Researcher: How does a minibinder hold a surface where greasy patches lie among acidic and basic side chains? It has to cover the patches while finding partners for the charges. Our target is shikimate kinase from Anaerotruncus colihominis.

Target sequence: MNNILLCGFMGCGKTTVGKRLAALTGREYIDLDHEIELEAGMTIPELFERFGEQEFRDREHAAVAALARRIGCIVSTGGGAMTFPRNVSAVSPDDRIVFLDTPFEVCYERIRDSDRPIVRRSTPNELRRLFETRRAAYQTAASVILPGDDTPDNLAHFFETYLF

Starting binder: RRRTMTEDEFDFYARAFDRLEESMERGESDEDFILDMLMELDDRLYDYEEDEYGQELFERFAEVFRKYFDYFEQ

This is the structural model for those sequences.
């Protein structure tokens, strides 16, 4: 059974789709960032503040590579995990990287009222620039691209029919 | 949904932003890593808008984010 690694921009629906897909298919849901934090015994910002970029990069890569020891999991990846070619190359050939390609306008509508710094201190144009940059990286990494604004049930049906 | 921040939490985030800014200024960090860490810090700072420490960290985020944008998204 292949693992499914979900990537996408903030607001794309990774967590909602991933958890719903896991529930509908009876599969384990994994949050990759949470796995990194469990293995490190600290949060990702703590890892960076204490040990720097290379330690985090190495741990993120190890977490991706460790997925080869798992079977049939639905994995949400952090925003940057699938933007690094070293991490993409560590994904087992039996697994699939799936980009939830939710339109920017939909992502933005989902996040625009949230009380968080990037929403409060950036412009829609700045967010669109980040979105387009990340979209290009996700398109390069993914073997499957899905419309992330579809319903989770429709996406789960697609996964059952075509990817599992 | 208001959150309040302790002085220890504030000090931690301030150090993390300082380290991220220094990493970027030394030119040794990958653009995607800087953005990823900004987003990780951002994700920890939701719902602090009415907290005075939170407001200061929102401004600190904005300063580092503007440097990121000037460095990489011109």
């Amino acid at each position: 059974m292949n693992n499914i690694l979900l990537c996408g921009f903030m607001g794309c629906g990774k967590t909602t789709v991933g958890k719903r897909l896991a529930a509908l298919t009876g599969r384990e849901y994994i949050d990759l960032d949470h796995e990194i934090e469990l293995e490190a015994g600290m949060t990702i910002p703590e890892l960076f503040e204490r040990f720097g970029e290379q330690e985090f990069r190495d741990r993120e890569h190890a977490a991706v590579a460790a997925l080869a020891r798992r079977i049939g999991c639905i994995v949400s990846t952090g925003g940057g995990a699938m933007t690094f070619p070293r991490n993409v190359s560590a994904v087992s050939p039996d697994d699939r990287i799936v980009f939830l390609d939710t339109p920017f306008e939909v992502c933005y509508e989902r996040i625009r009222d949230s009380d968080r710094p990037i929403v409060r201190r950036s412009t829609p144009n700045e967010l669109r620039r980040l979105f387009e940059t990340r979209r290009a990286a996700y398109q390069t990494a993914a073997s499957v691209i899905l419309p992330g604004d579809d319903t989770p049930d429709n996406l789960a049906h697609f996964f059952e029919t075509y990817l599992f | 949904r208001r959150r309040t921040m302790t002085e220890d939490e504030f000090d931690f985030y301030a150090r993390a932003f300082d380290r991220l800014e220094e990493s970027m200024e030394r030119g040794e960090s990958d653009e995607d890593f800087i953005l990823d860490m900004l987003m990780e810090l951002d994700d920890r700072l939701y719902d602090y808008e009415e907290d005075e420490y939170g407001q200061e960290l929102f401004e600190r985020f904005a300063e580092v984010f503007r440097k990121y944008f000037d460095y990489f998204e011109q």

Modeller: Every structure and binding effect here is a computed prediction, with no experimental measurement behind it.

Researcher: The first candidate makes two binder changes, p.Leu20Val and p.Phe65Gly. Beneficial, detrimental or neutral?

Modeller: Strongly detrimental, in the prediction. Val20 still touches target Phe48, but Gly65 gives up the helix 3 ring that lay against target Ile118, Ser122, Glu126 and Leu130. Glycine probably leaves a hollow and loosens the helix, though the two changes aren't separated.

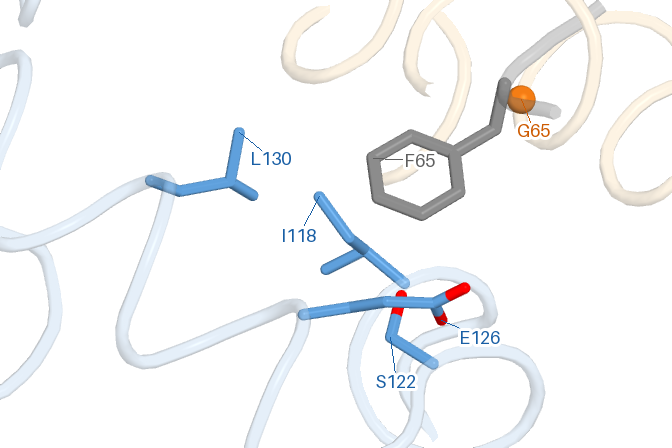
The p.Phe65Gly site beside target Ile118, Ser122, Glu126 and Leu130, with the old side chain gray, the new orange and target residues blue. Dashes in these pictures mark polar contacts in a single prediction; the text goes by what most predictions agree on, which may be fewer bonds.

Researcher: Does binding survive p.Ala16Val with p.Tyr46Ala?

Modeller: Yes, and it is predicted to improve, making this the current lead. In helix 1, Val16 keeps target Glu49 and also reaches Phe48, plausibly covering more of that ring. In helix 2, Ala46 still touches target Arg116. Either change could be responsible.

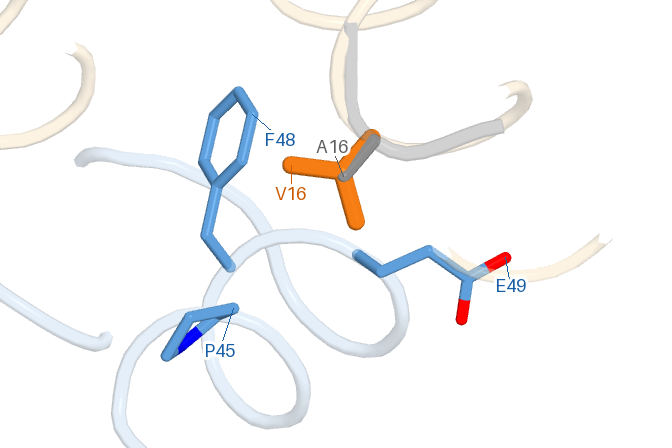
Here p.Ala16Val appears with target Pro45, Phe48 and Glu49.

Researcher: Is binding preserved, improved or reduced following p.Phe12Tyr and p.Phe58Leu?

Modeller: Greatly reduced, as modelled. Tyr12 gains hydrogen bonds to target Thr43 and the Glu46 backbone but leaves Pro45 and Glu49. Leu58 keeps target Pro117 while losing Arg120 and Arg121. The new polar contacts may not repay the lost packing.

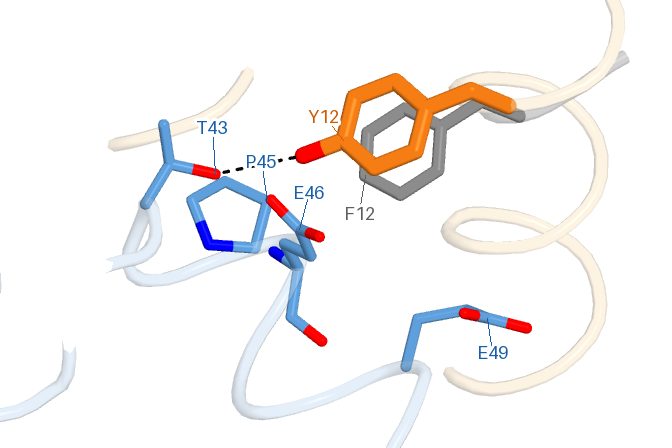
Target Thr43, Pro45, Glu46 and Glu49 are drawn around p.Phe12Tyr.

Researcher: Does p.Val16Trp with p.Asp32Asn retain, exceed or fall short of the current lead's binding?

Modeller: It is predicted to fall far short. Neutral Asn32 loses aspartate's salt bridge to target Arg134. Trp16 reaches target Pro45, but its bulk may displace binder Arg19, which loses its hydrogen bonds to the target backbone.

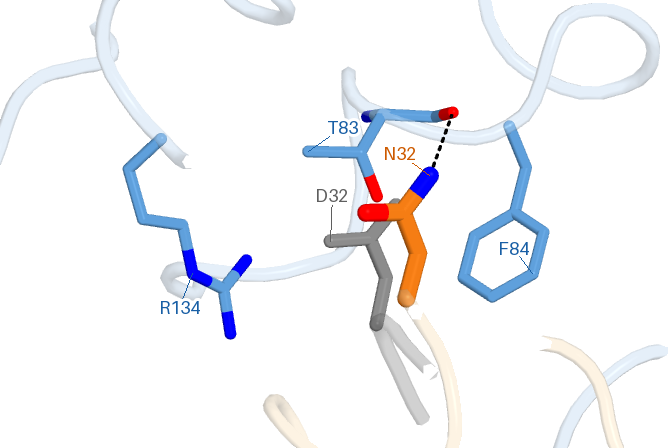
The p.Asp32Asn change is shown with target Thr83, Phe84 and Arg134.

Researcher: Could p.Arg15Met and p.Leu45Val boost affinity?

Modeller: No, they are expected to reduce it. Met15 touches target Glu49 but cannot form arginine's salt bridge. Val45 still meets target Pro117, although β-branched residues suit helices less well. Either could contribute.

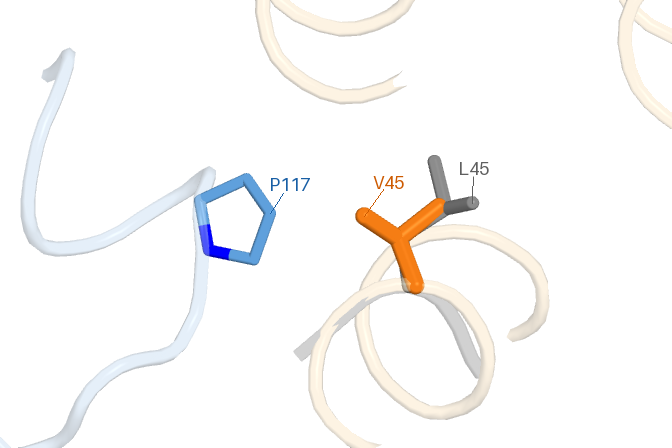
A close-up shows p.Leu45Val and target Pro117.

Researcher: Would p.Asp32Tyr with p.Leu41Phe be preferred over the current lead?

Modeller: No, the lead binds much better in the model. Tyr32 lies across target Thr83, Phe84, Thr133 and Ala137, giving up the Thr83 hydrogen bond and Arg134 salt bridge. Phe41 adds bulk at target Pro45 without finding new partners. Both replacements of Asp32 lose the charge pair, which suggests it matters.

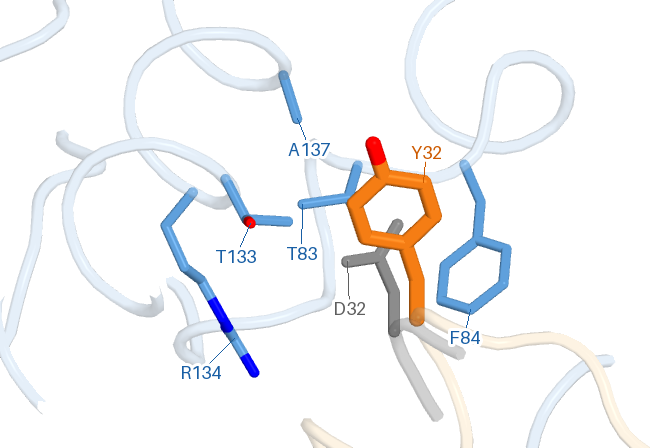
Target Thr83, Phe84, Thr133, Arg134 and Ala137 surround p.Asp32Tyr.

Researcher: How would you label p.Leu41Gly with p.Phe61Tyr?

Modeller: Highly detrimental to predicted binding. Tyr61 keeps phenylalanine's contacts with target Pro117 and Ile118, whereas Gly41 loses hold of target Pro45. I suspect the glycine, which removes a hydrophobic contact from helix 2.

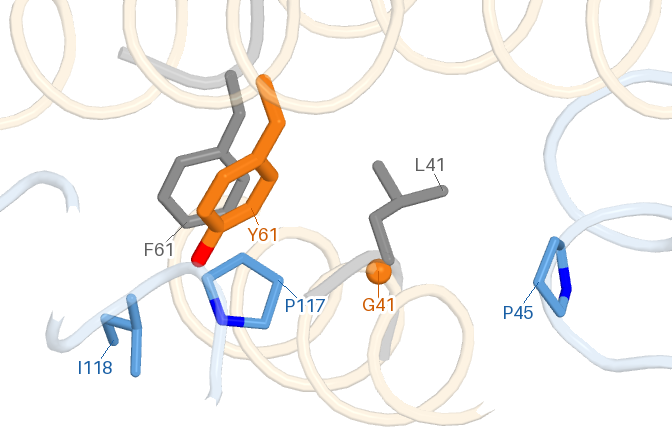
Both p.Leu41Gly and p.Phe61Tyr are shown, with target Pro45, Pro117 and Ile118.

Researcher: Does binding come through p.Arg19Thr and p.Phe33His intact?

Modeller: No, computed binding weakens. Short Thr19 touches target Phe48 but loses arginine's hydrogen bonds to the Phe48 and Glu49 backbone. His33 gains a hydrogen bond to target Arg57 and loses Phe56, perhaps a poor trade beside an aromatic patch.

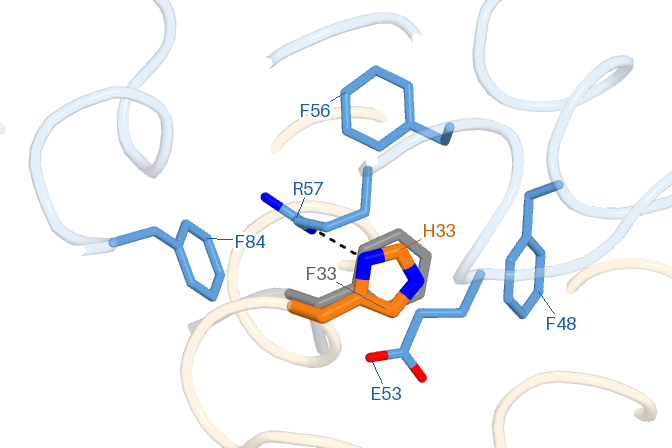
This view places p.Phe33His among target Phe48, Glu53, Phe56, Arg57 and Phe84.

Researcher: Do p.Val16Lys and p.Asp36Phe preserve, improve or reduce binding?

Modeller: They sharply reduce predicted binding, even though Lys16 pairs with target Glu49. Phe36 meets target Ile44 and Phe56 and removes a like-charge approach to Glu60, but sacrifices the Gly80 backbone hydrogen bond and Arg134 salt bridge. Those polar links may be worth more.

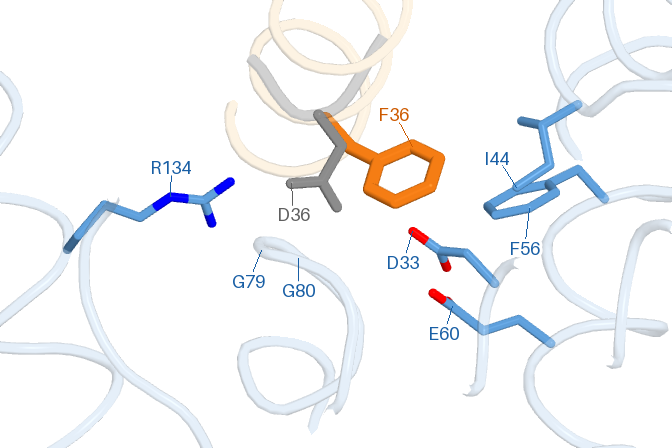
The p.Asp36Phe site is drawn with target Asp33, Ile44, Phe56, Glu60, Gly79, Gly80 and Arg134.

Researcher: Where does p.Asp42Tyr with p.Arg66His stand against the current lead?

Modeller: Far short of it, by prediction. Tyr42 loses the salt bridge to target Arg116 and the hydrogen bond to the Ile118 backbone, and its ring may crowd that stretch. His66 only grazes target Glu126, where arginine made a salt bridge.

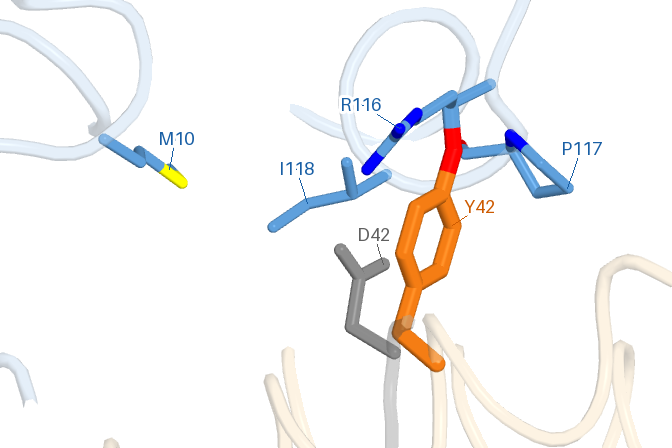
Target Met10, Arg116, Pro117 and Ile118 frame p.Asp42Tyr.

Researcher: Might p.Asp30Glu and p.Phe58Ile strengthen binding?

Modeller: No, they are expected to weaken it greatly. Loop residue Asp30 contacted target Glu53 and Phe84, while Phe58 contacted target Pro117, Arg120 and Arg121. The candidate has no reliable modelled placement, so contacts can't explain the loss.

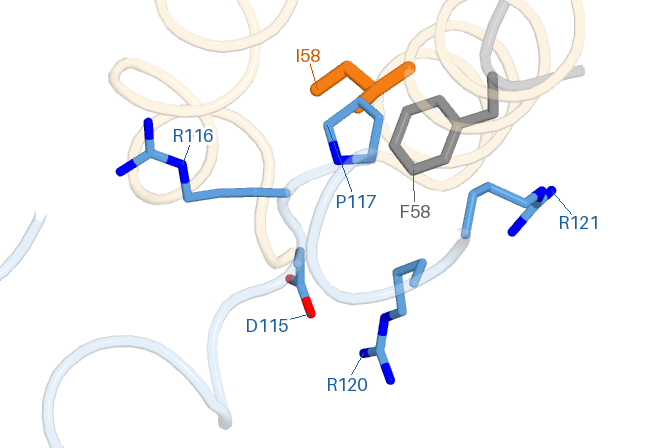
The p.Phe58Ile variant is laid onto the earlier design's pose, near target Asp115, Arg116, Pro117, Arg120 and Arg121.

Researcher: Would you prefer p.Asp42Ser with p.Phe69Tyr to the current lead?

Modeller: Yes, it is predicted to bind better and becomes the current lead. Ser42 loses the salt bridge to target Arg116 but, unlike tyrosine, keeps the Ile118 backbone hydrogen bond, so small size and that bond may matter more than charge. Tyr69 stays against target Glu126 and Arg129, a polar setting that could suit its hydroxyl. Binder Met39 also gains target Phe9 and Met10. Neither change earns sole credit.

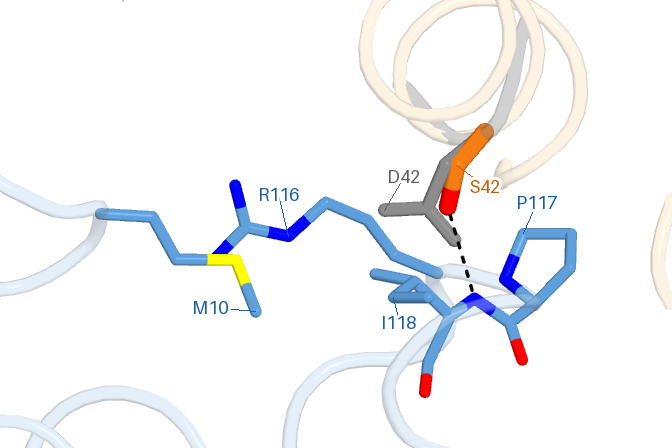
Here p.Asp42Ser sits beside target Met10, Arg116, Pro117 and Ile118.

Researcher: Are p.Arg19Tyr and p.Leu41His together beneficial, detrimental or neutral?

Modeller: Severely detrimental, as computed. Like threonine, Tyr19 touches target Phe48 without the backbone hydrogen bonds. His41 puts a polar ring against nonpolar target Pro45, probably a poorer match than leucine.

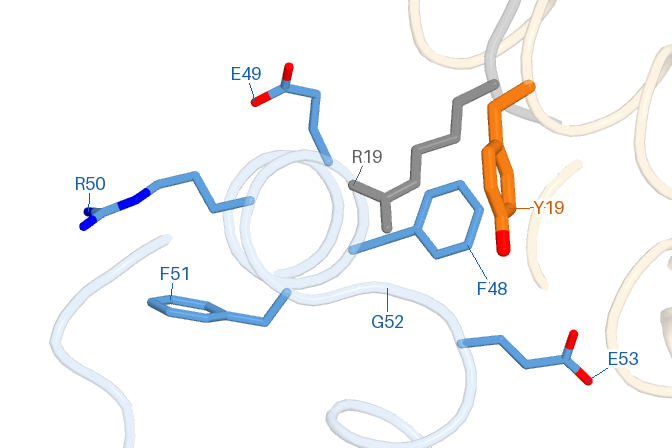
The p.Arg19Tyr change is shown with target Phe48, Glu49, Arg50, Phe51, Gly52 and Glu53.

Researcher: Does binding survive p.Ser29Val with p.Met39Glu?

Modeller: Yes, predicted binding is about level, and the lead stays. Val29 replaces a hydrogen bond to target Glu53 with packing. Glu39 loses target Phe9 and Ile118, keeps Met10 and pairs with Arg134, so gains and losses may cancel.

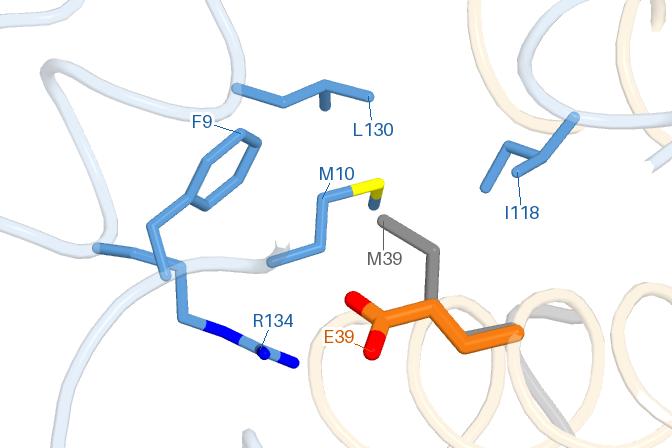
Target Phe9, Met10, Ile118, Leu130 and Arg134 are drawn around p.Met39Glu.

Researcher: Is binding preserved, improved or reduced with p.Glu40Ile and p.Leu41Met?

Modeller: Heavily reduced, in the prediction. Both original residues touched target Pro45, and Glu40 lay near acidic target Asp33 and Glu37. Removing that charge might seem helpful, but no trustworthy pose emerges, leaving the cause unclear.

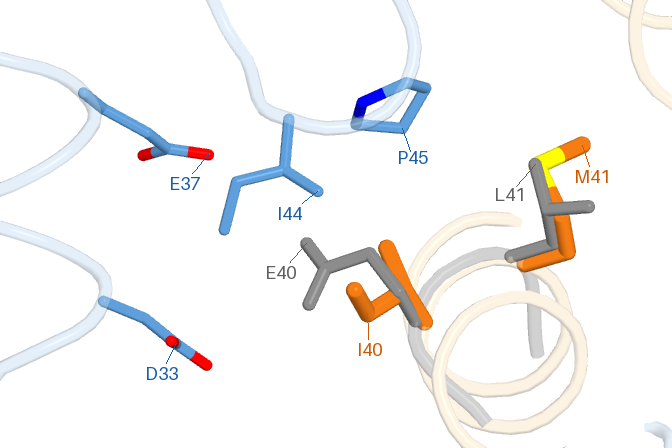
The variant with p.Glu40Ile and p.Leu41Met is laid onto the earlier design's pose, beside target Asp33, Glu37, Ile44 and Pro45.

Researcher: Does p.Arg19Lys with p.Phe61Tyr retain, exceed or fall short of the lead's binding?

Modeller: It roughly retains it in the model, without replacing the lead. Lys19 still lies along target Phe48 and Glu49 and keeps the Glu49 backbone hydrogen bond, suggesting that a long, basic donor suits this position. Tyr61 again holds target Pro117 and Ile118, which adds to my suspicion of Gly41 earlier.

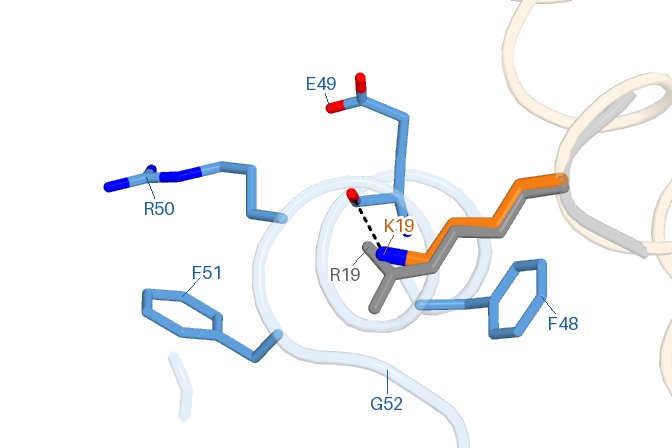
This close-up shows p.Arg19Lys with target Phe48, Glu49, Arg50, Phe51 and Gly52.

Researcher: Could p.Phe58Ile with p.Phe61Tyr boost affinity?

Modeller: No, it is expected to stay about level, so neither is kept. Ile58 holds target Pro117 but loses Arg121, and Tyr61 keeps its usual partners. A ring at 58 thus appears dispensable here. That casts suspicion on p.Phe12Tyr and p.Asp30Glu in the earlier pairs, though the lead has changed since.

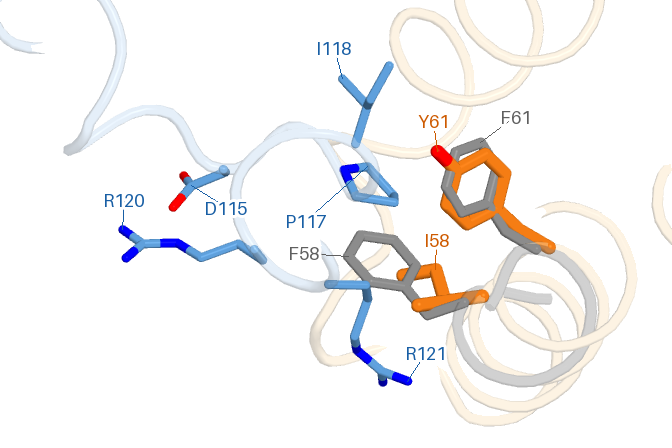
Both p.Phe58Ile and p.Phe61Tyr appear with target Asp115, Pro117, Ile118, Arg120 and Arg121.

Researcher: Which design comes out best overall?

Modeller: The one carrying p.Ala16Val, p.Tyr46Ala, p.Asp42Ser and p.Phe69Tyr. It is predicted to bind better than the start, with a confidently modelled interface.

Final binder: RRRTMTEDEFDFYARVFDRLEESMERGESDEDFILDMLMELSDRLADYEEDEYGQELFERFAEVFRKYYDYFEQ

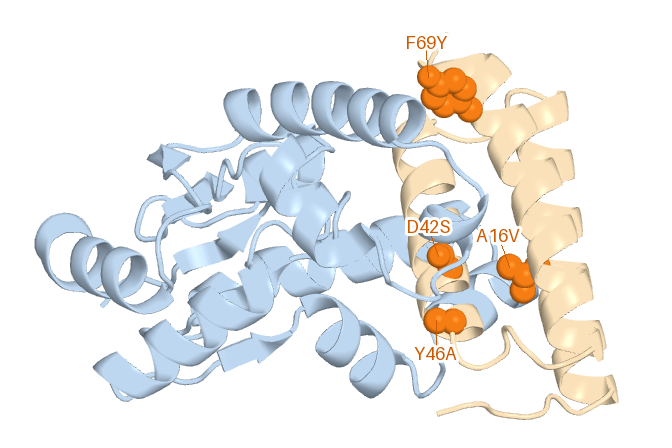
The whole final complex shows the target in pale blue, the binder in pale orange and side chains differing from the start as orange spheres.

Researcher: What does this target want from a binder?

Modeller: With the caution that every change came paired, the predictions favor hydrophobic cover on two patches. Binder Phe12, Val16, Leu20, Phe33 and Leu41 cover the region around target Pro45 and Phe48. Binder Leu45, Phe58, Phe61 and Phe65 cover target Pro117, Ile118 and Leu130, with isoleucine tolerated at 58 and tyrosine at 61.

They also favor specific polar partners: binder Asp32 and Asp36 for target Arg134, binder Arg15 for target Glu49, and binder Arg66 for target Glu126. Binder position 19 suits arginine or lysine reaching the target backbone, and 42 a small residue that hydrogen-bonds to the Ile118 backbone. They argue against glycine at helical contacts, large residues at 16 or 42, replacing Leu41, and trading the aspartates at 32 and 36 for rings.